The starting design was an 80-residue minibinder that laid its second and third helices against a mostly helical surface of a PRD domain-containing protein from Olsenella sp. HMSC062G07.

Target: MLMQPAGRQRAGCERGEMDSLDARLDALQRAGFFDAAGRSGLEAAMLVITEECGISRDDARVASLATHLAAALKRIAGGERVAPLDPSILADVLASPVSADAALIAERVLSAVKMKLPDTEMDYVLVHVSALLIALRADGEKGEQEEGAYCADMAAGLCRAPGALRK

Starting design: SEEEKLKEMEEAIKELKDWIDKGGPNEFASFFLDAIKYFLNVLTDIIDDDDDDDDDDDTTVARLAIAIFRIEVADFKSIL

Modelled complex:
């Protein structure tokens, strides 16, 4: 089952090239964004996201959050602080119907990172998680509406909902 | 306002592309640019369908996409 998800596997093709999360983390680590401990924390944080949200490690939004966290780790290691999140953006996040779930997941993501992040960085993670959950709920609603199919995951039916594409 | 914000976002992407093309560092910069472009595409898709925007949820999604785009641009600039 797992071998089939995204990616269609057959190929010993170079999935680890430029698109995979592992290749991205390798390049960022070589560039000095984090050391081995930071990478371990990032990998644990991304596991929280993929497990809690049921999405592929290769999802573009996983890559986006991982890249943001890499930037955050670099800022913290260099003694820099990110500017606080715009209060109007935070208000939009808190008004979202996913805000309670997003806060719980964001807290687990931040706990998995092996470095304590300042509160200003925590808000940015909350924005990423909130946007992901909103997109996933939209995909789930489309899947429910088309749920006449039975095993949407395994039939070729990744369903006809273009969930991987439309958010 | 939304058109103005989209234009600003496209200009920011163009500046970042120019910086990369002029020999800015390097193998990781494209990862940030890809994330920035992904969220611009999300926003563009929402705006192109905005005449169907009859729902506050679509407005919220658009606001979050703009927010993430700005965060990603700020991340990229902070590492330059």
């Amino acid at each position: 089952m797992l071998m089939q998800p995204a990616g269609r596997q057959r190929a010993g093709c170079e999935r680890g090239e430029m698109d995979s999360l592992d290749a991205r983390l390798d390049a960022l680590q070589r560039a000095g964004f984090f050391d081995a401990a930071g990478r371990s924390g990032l990998e644990a944080a991304m596991l929280v996201i993929t497990e809690e949200c049921g999405i592929s490690r290769d999802d573009a939004r996983v890559a986006s959050l991982a890249t943001h966290l890499a930037a955050a780790l670099k800022r913290i290691a260099g003694g820099e602080r990110v500017a606080p999140l715009d209060p109007s953006i935070l208000a939009d996040v808190l008004a979202s119907p996913v805000s309670a779930d997003a806060a719980l997941i964001a807290e687990r993501v931040l706990s998995a990172v092996k470095m304590k992040l300042p509160d200003t960085e925590m808000d940015y993670v909350l924005v990423h998680v909130s946007a992901l959950l909103i997109a996933l709920r939209a995909d789930g609603e489309k899947g429910e509406q088309e749920e006449g199919a039975y095993c949407a995951d395994m039939a070729a039916g990744l369903c006809r909902a273009p969930g991987a594409l439309r958010k | 306002s939304e058109e103005e914000k989209l234009k600003e976002m496209e200009e920011a992407i163009k500046e970042l592309k120019d910086w990369i093309d002029k020999g800015g560092p390097n193998e990781f910069a494209s990862f940030f640019l890809d994330a920035i472009k992904y969220f611009l595409n999300v926003l563009t898709d929402i705006i192109d369908d905005d005449d169907d925007d009859d729902d506050d949820d679509d407005t919220t999604v658009a606001r979050l996409a703009i927010a993430i785009f700005r965060i990603e641009v700020a991340d990229f600039k902070s590492i330059l």

Helix 2 offered a row of aromatic side chains, while helix 3 placed hydrophobic residues between salt bridges to target Asp92 and Arg75. All complexes were modelled, so the outcomes are predictions rather than measurements. Each variant was made from, and compared with, the best design so far, called the template.

## Variant 1: Phe31Met, Ala67Gly, Ile71Glu

Binder Phe31 lay against target Arg24 and Ala27, Ala67 against target Ile89, and Ile71 against target His68, Tyr124 and Val127. With all three changed, predicted affinity was far lower, and no reliable pose emerged. A lost ring, a helix-loosening glycine or a partly buried charge could each have contributed.

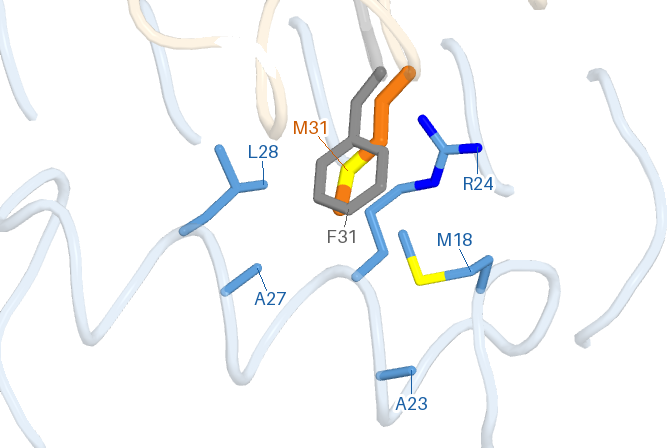
Phe31Met overlaid on the earlier pose, with the old side chain gray, the new one orange and target residues, including Arg24 and Ala27, blue. Dashes in these pictures mark polar contacts in a single prediction; the text counts only contacts that most of the models share.

## Variant 2: Glu27Lys, Phe28Met, Asp34Glu

Binder Glu27 formed a salt bridge with target Arg30, Phe28 met target Leu28, Ala31 and Phe33, and Asp34 grazed target Arg24. The variant came out behind in the prediction. Its placement was uncertain, leaving no contacts to explain the loss.

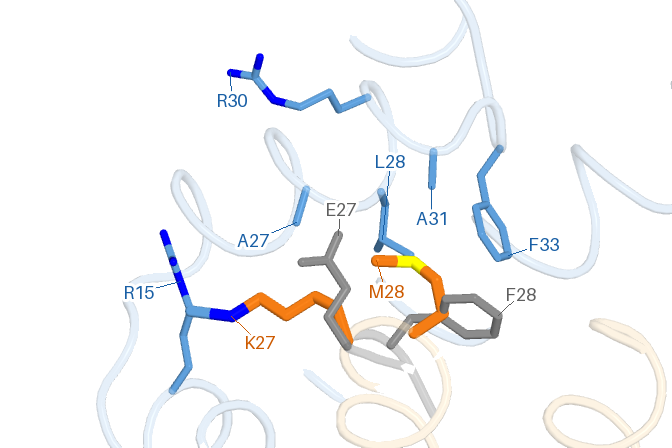
Phe28Met and Glu27Lys near target Arg30, Ala31 and Phe33.

## Variant 3: Phe31His, Phe39Met

These changes replaced the binder rings resting on target Arg24 and Ala27 (Phe31) and target Ser64 (Phe39). Together they were predicted to be harmful, and the binder found no convincing position. Histidine, being more polar, may have packed poorly, but its effect was not isolated.

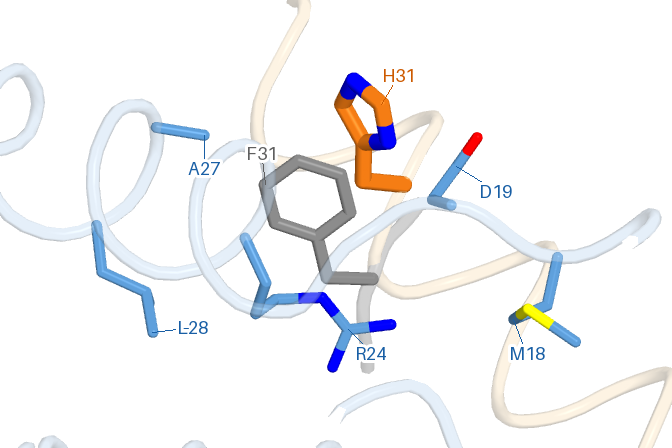
Phe31His near target Arg24, Ala27 and Leu28.

## Variant 4: Asp75Trp

Binder Asp75 paired with target Arg75, hydrogen-bonded to target His68 and touched target Ala71. Tryptophan put the design far behind in the prediction, without a dependable pose. It probably both removed a useful charge and crowded the site.

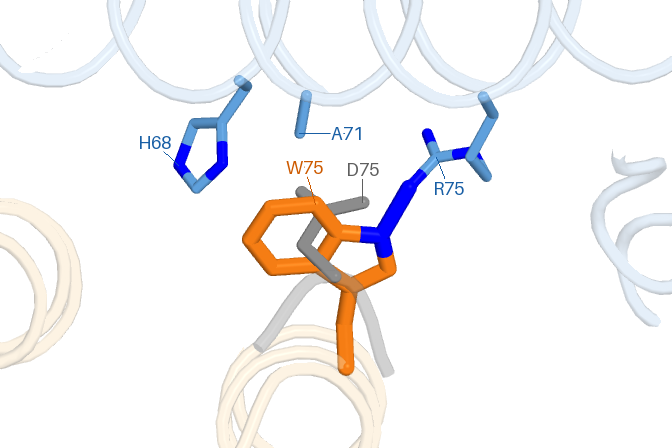
Asp75Trp near target His68, Ala71 and Arg75.

## Variant 5: Asp45Thr

Binder Asp45, on helix 2, only brushed target Arg166. Predicted affinity stayed about level, and the starting design remained the template. Threonine found no lasting partner, and binder Phe32 and Ala35 shed some packing. Position 45 apparently contributed little.

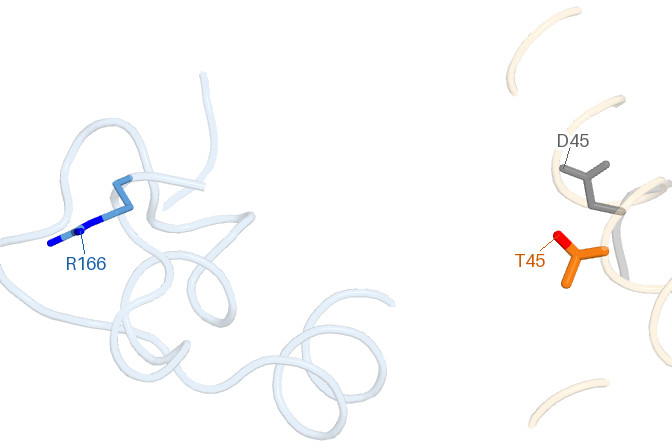
Asp45Thr near target Arg166.

## Variant 6: Phe28Glu, Ile71Gln

Two hydrophobic binder residues became polar: Phe28, beside target Leu28, Ala31 and Phe33, and Ile71, beside target His68, Tyr124 and Val127. This variant came out ahead in the prediction and became the template.

Glu28 still leaned on target Ala31 and Phe33, while Gln71 met target Tyr124 and loop residue Val82. Helix 3 gained packing against target Val127 and Ile134, although hydrogen bonds to target Ser64 and His68 disappeared. Both new side chains can pack through their methylene groups while exposing a polar tip, which may have let the binder settle differently. Neither change can take the credit alone.

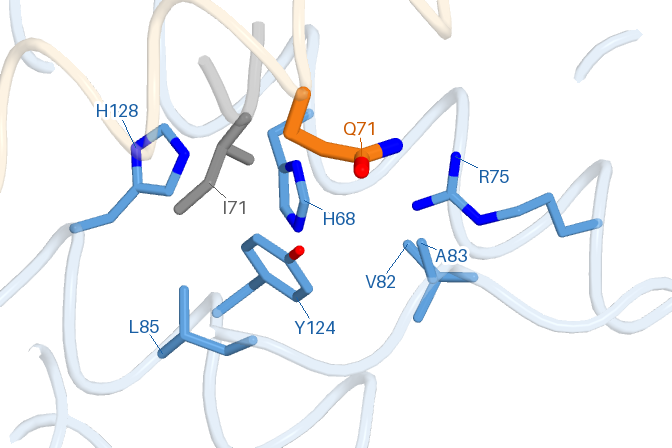
Ile71Gln near target His68, Val82 and Tyr124.

## Variant 7: Phe31Tyr, Leu64Pro

In the new template, binder Phe31 covered target Arg24, Ala27 and Leu28, and Leu64 nestled among target Val93, Val127, Ser130 and Ala131. Predicted affinity fell sharply, and the complex was poorly defined. Proline is the likelier culprit, since it breaks helical hydrogen bonding, though tyrosine may have contributed.

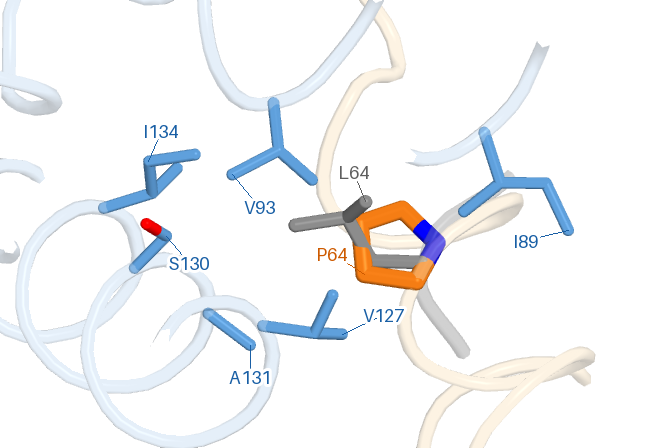
Leu64Pro near target Val93, Val127, Ser130 and Ala131.

## Variant 8: Gln71Trp

Binder Gln71 sat against target Val82 and Tyr124. Tryptophan was predicted to be very harmful. It reached target Leu65, His68, Tyr124, Val125 and His128 and hydrogen-bonded to target Glu121, but the binder shifted, and helix 2 lost contacts with target Ala27, Ala31 and Ser64. The large ring seemingly improved its own packing at the expense of the overall fit.

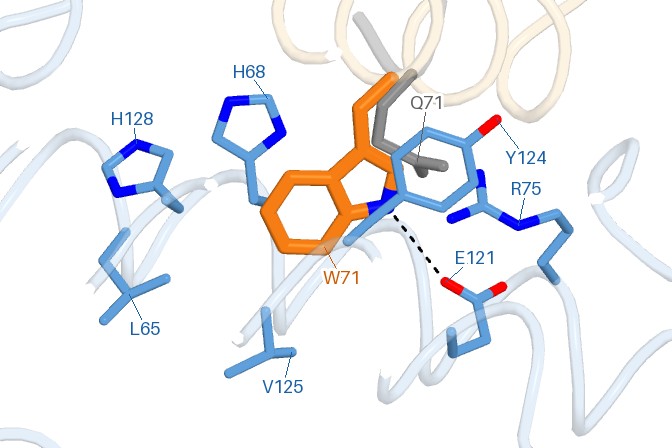
Gln71Trp near target His68, Glu121 and Tyr124, with the old binder overlaid on the new pose.

## Variant 9: Glu72Phe

Binder Glu72 made only glancing contact with target Ser64, Thr67, His68 and His128. Predicted affinity was higher with phenylalanine, and the change was carried forward.

The ring packed against those same residues, and binder Gln71 gained a hydrogen bond to target Tyr124, while Ala35 eased away from target Ser64. Phenylalanine probably filled space that glutamate had used poorly, without the cost of burying a charge. Histidines are polar, but their flat rings also make good neighbours for an aromatic side chain.

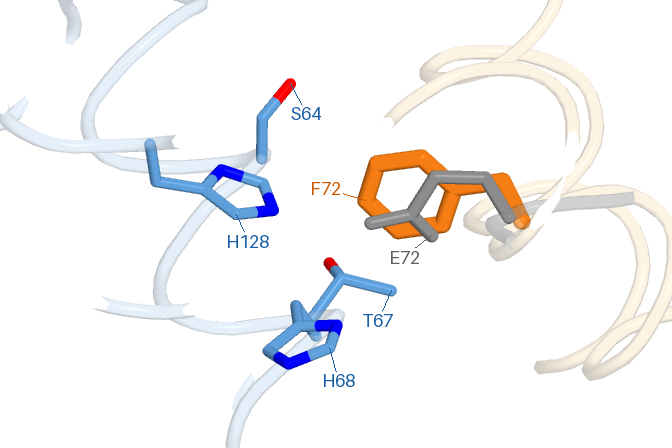
Glu72Phe among target Ser64, Thr67, His68 and His128.

## Variant 10: Phe31Ala

This change removed the binder ring covering target Arg24, Ala27 and Leu28. Predicted affinity was lower. Alanine kept only target Arg24, through packing and a backbone hydrogen bond. Binder Asp34 gained a salt bridge to that arginine, but helix 3 lost contacts with target Tyr124 and Ile134. The ring's broad hydrophobic surface apparently mattered more than the added polar contacts.

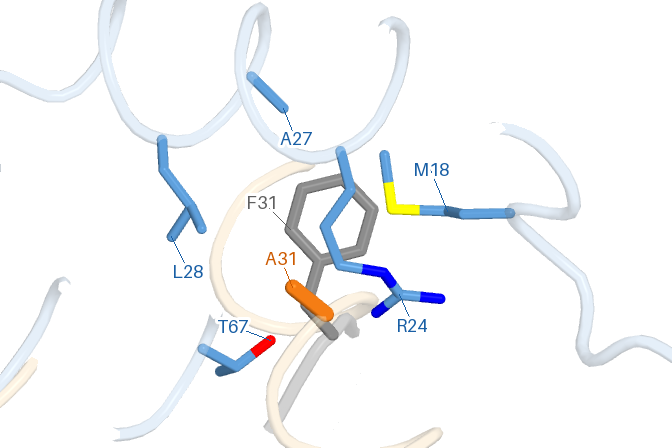
Phe31Ala near target Arg24, Ala27 and Leu28.

## Variant 11: Glu27Lys, Phe39Tyr, Asp57Asn

Binder Glu27 and Asp57 formed salt bridges with target Arg30 and Arg137 respectively, and Phe39 rested on target Ser64. The combination was predicted to be roughly neutral and was not kept. Lys27 had no stable partner, Asn57 merely skimmed target Ile134, and Tyr39 stayed on the serine. Both salt bridges were gone, suggesting that these outlying pairs were dispensable.

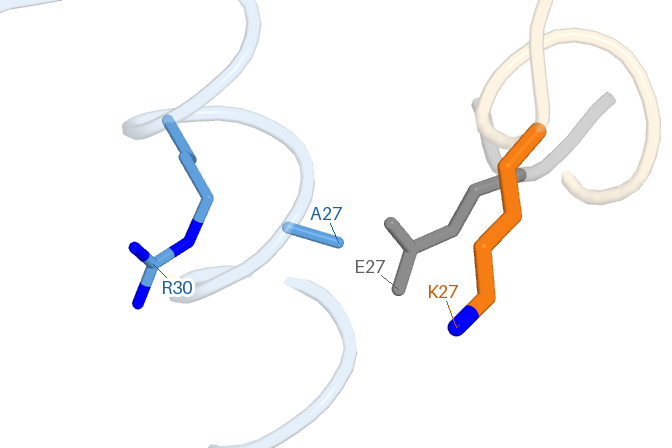
Glu27Lys near target Ala27 and Arg30.

## Variant 12: Phe39Trp

Binder Phe39, against target Ser64, received a larger ring. The change was predicted to be harmless, and the template stood. Tryptophan hydrogen-bonded to the serine and reached target Ala131, but the contacts do not explain why this brought no gain.

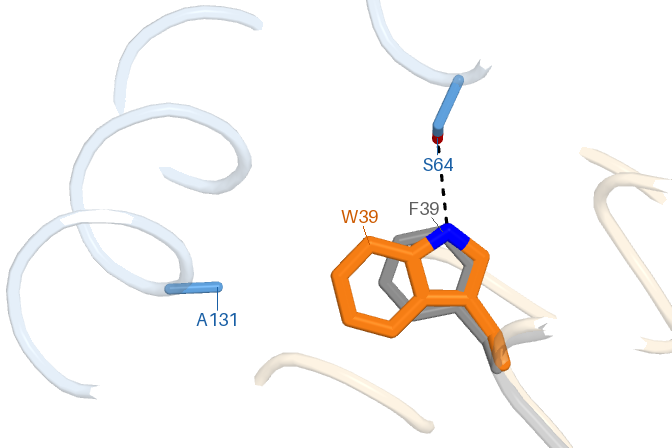
Phe39Trp near target Ser64 and Ala131.

## Variant 13: Ala35Trp

Binder Ala35, on helix 2, lightly touched target Ser64. With tryptophan, the design came out far behind in the prediction and could not be placed reliably. The alanine probably marked a close approach between helices, with no room for bulk.

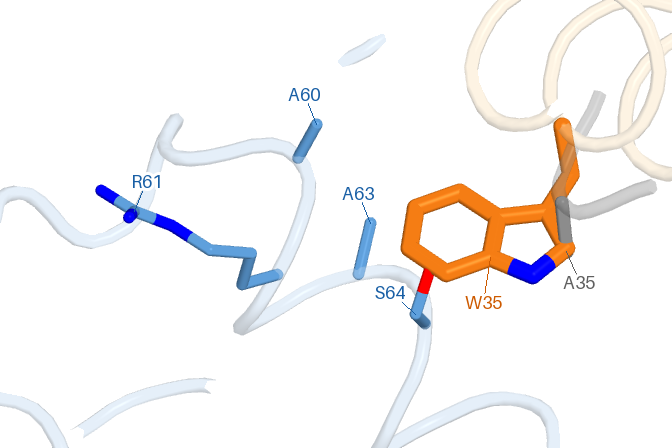
Ala35Trp overlaid on the earlier pose, near target Ala60, Ala63 and Ser64.

## Variant 14: Lys37Glu, Val61Leu, Ala67Val

Binder Lys37 had no regular partner, Val61 touched target Ile134, and Ala67 touched target Ile89. The changes were predicted to be helpful together, and all entered the template.

Leu61 now spanned target Ala131 and Ile134, Val67 stayed on target Ile89, and Glu37 remained unengaged. Binder Thr60 gained contact with target Asp92, while Gln71 lost its hydrogen bond to target Tyr124. Slightly larger aliphatic groups plausibly tightened the packing of helix 3, though no change was tested separately.

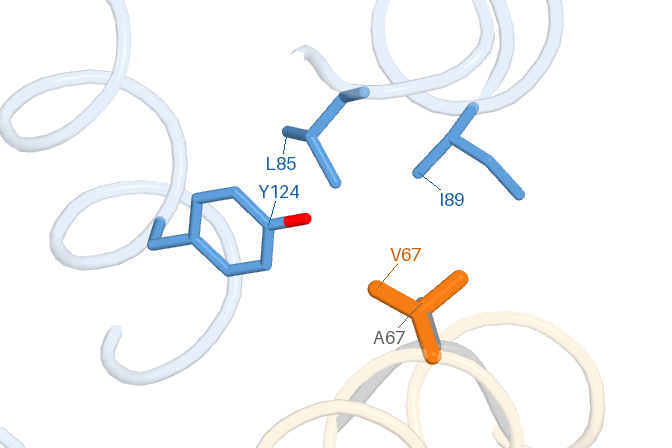
Ala67Val near target Leu85, Ile89 and Tyr124.

## Variant 15: Ile79Leu

Binder Ile79, near the end of helix 3, lay against target loop residue Phe33. The prediction hardly moved, so isoleucine stayed. Leucine held the same contact, although binder Thr60 slipped off target Asp92. Either hydrophobic shape seemed adequate here.

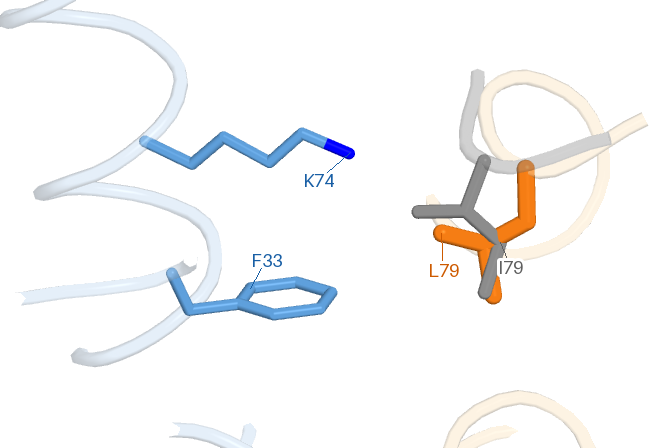
Ile79Leu near target Phe33 and Lys74.

## Variant 16: Tyr38Met, Val67Leu

Binder Tyr38 rested on target Ala60 and Arg61, and Val67 on target Ile89. Predicted affinity was much lower, with no trustworthy pose. Leucine may have outgrown its space, or methionine may have been a poor substitute for the flat ring.

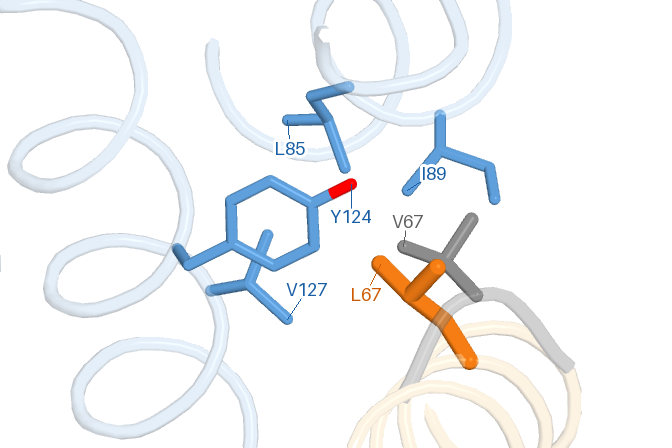
Val67Leu near target Leu85, Ile89, Tyr124 and Val127.

## The resulting design

Variant 14 was the best overall, far ahead of the start in the prediction and with a confidently modelled interface. It carried Phe28Glu, Lys37Glu, Val61Leu, Ala67Val, Ile71Gln and Glu72Phe.

Final design: SEEEKLKEMEEAIKELKDWIDKGGPNEEASFFLDAIEYFLNVLTDIIDDDDDDDDDDDTTLARLAIVIFRQFVADFKSIL

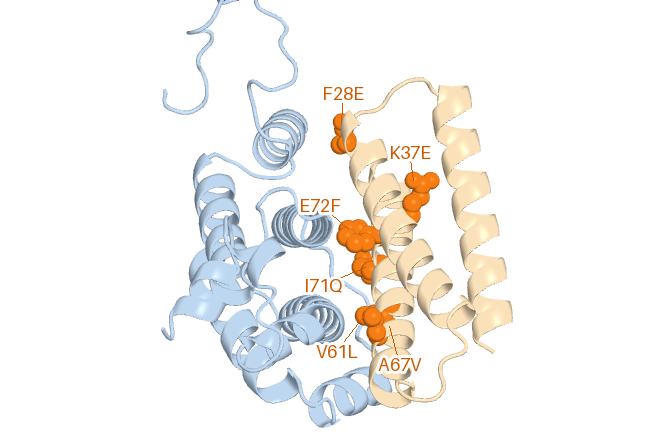
The final complex, with the target pale blue, the binder pale orange and side chains that differ from the start as orange spheres.

## What this target wants

On binder helix 3, the predictions favored a hydrophobic face: Leu61, Leu64 and Ile68 along the target stretch from Val127 to Ile134, a compact Val67 against target Ile89, and an aromatic ring at 72 beside target His68 and His128. They also favored aspartate at 75, facing target Arg75, and a modestly sized glutamine at 71.

On helix 2, they favored phenylalanine at 31 and a small residue at 35, with Glu28, Phe32 and Tyr38 completing the face. Position 39 accepted several aromatic rings, and the outlying salt bridges appeared optional.

The predictions argued against tryptophan at binder positions 35, 71 and 75 and against removing the ring at 31. Proline or glycine within helix 3 also looked unfavorable, though each was tried only alongside other changes.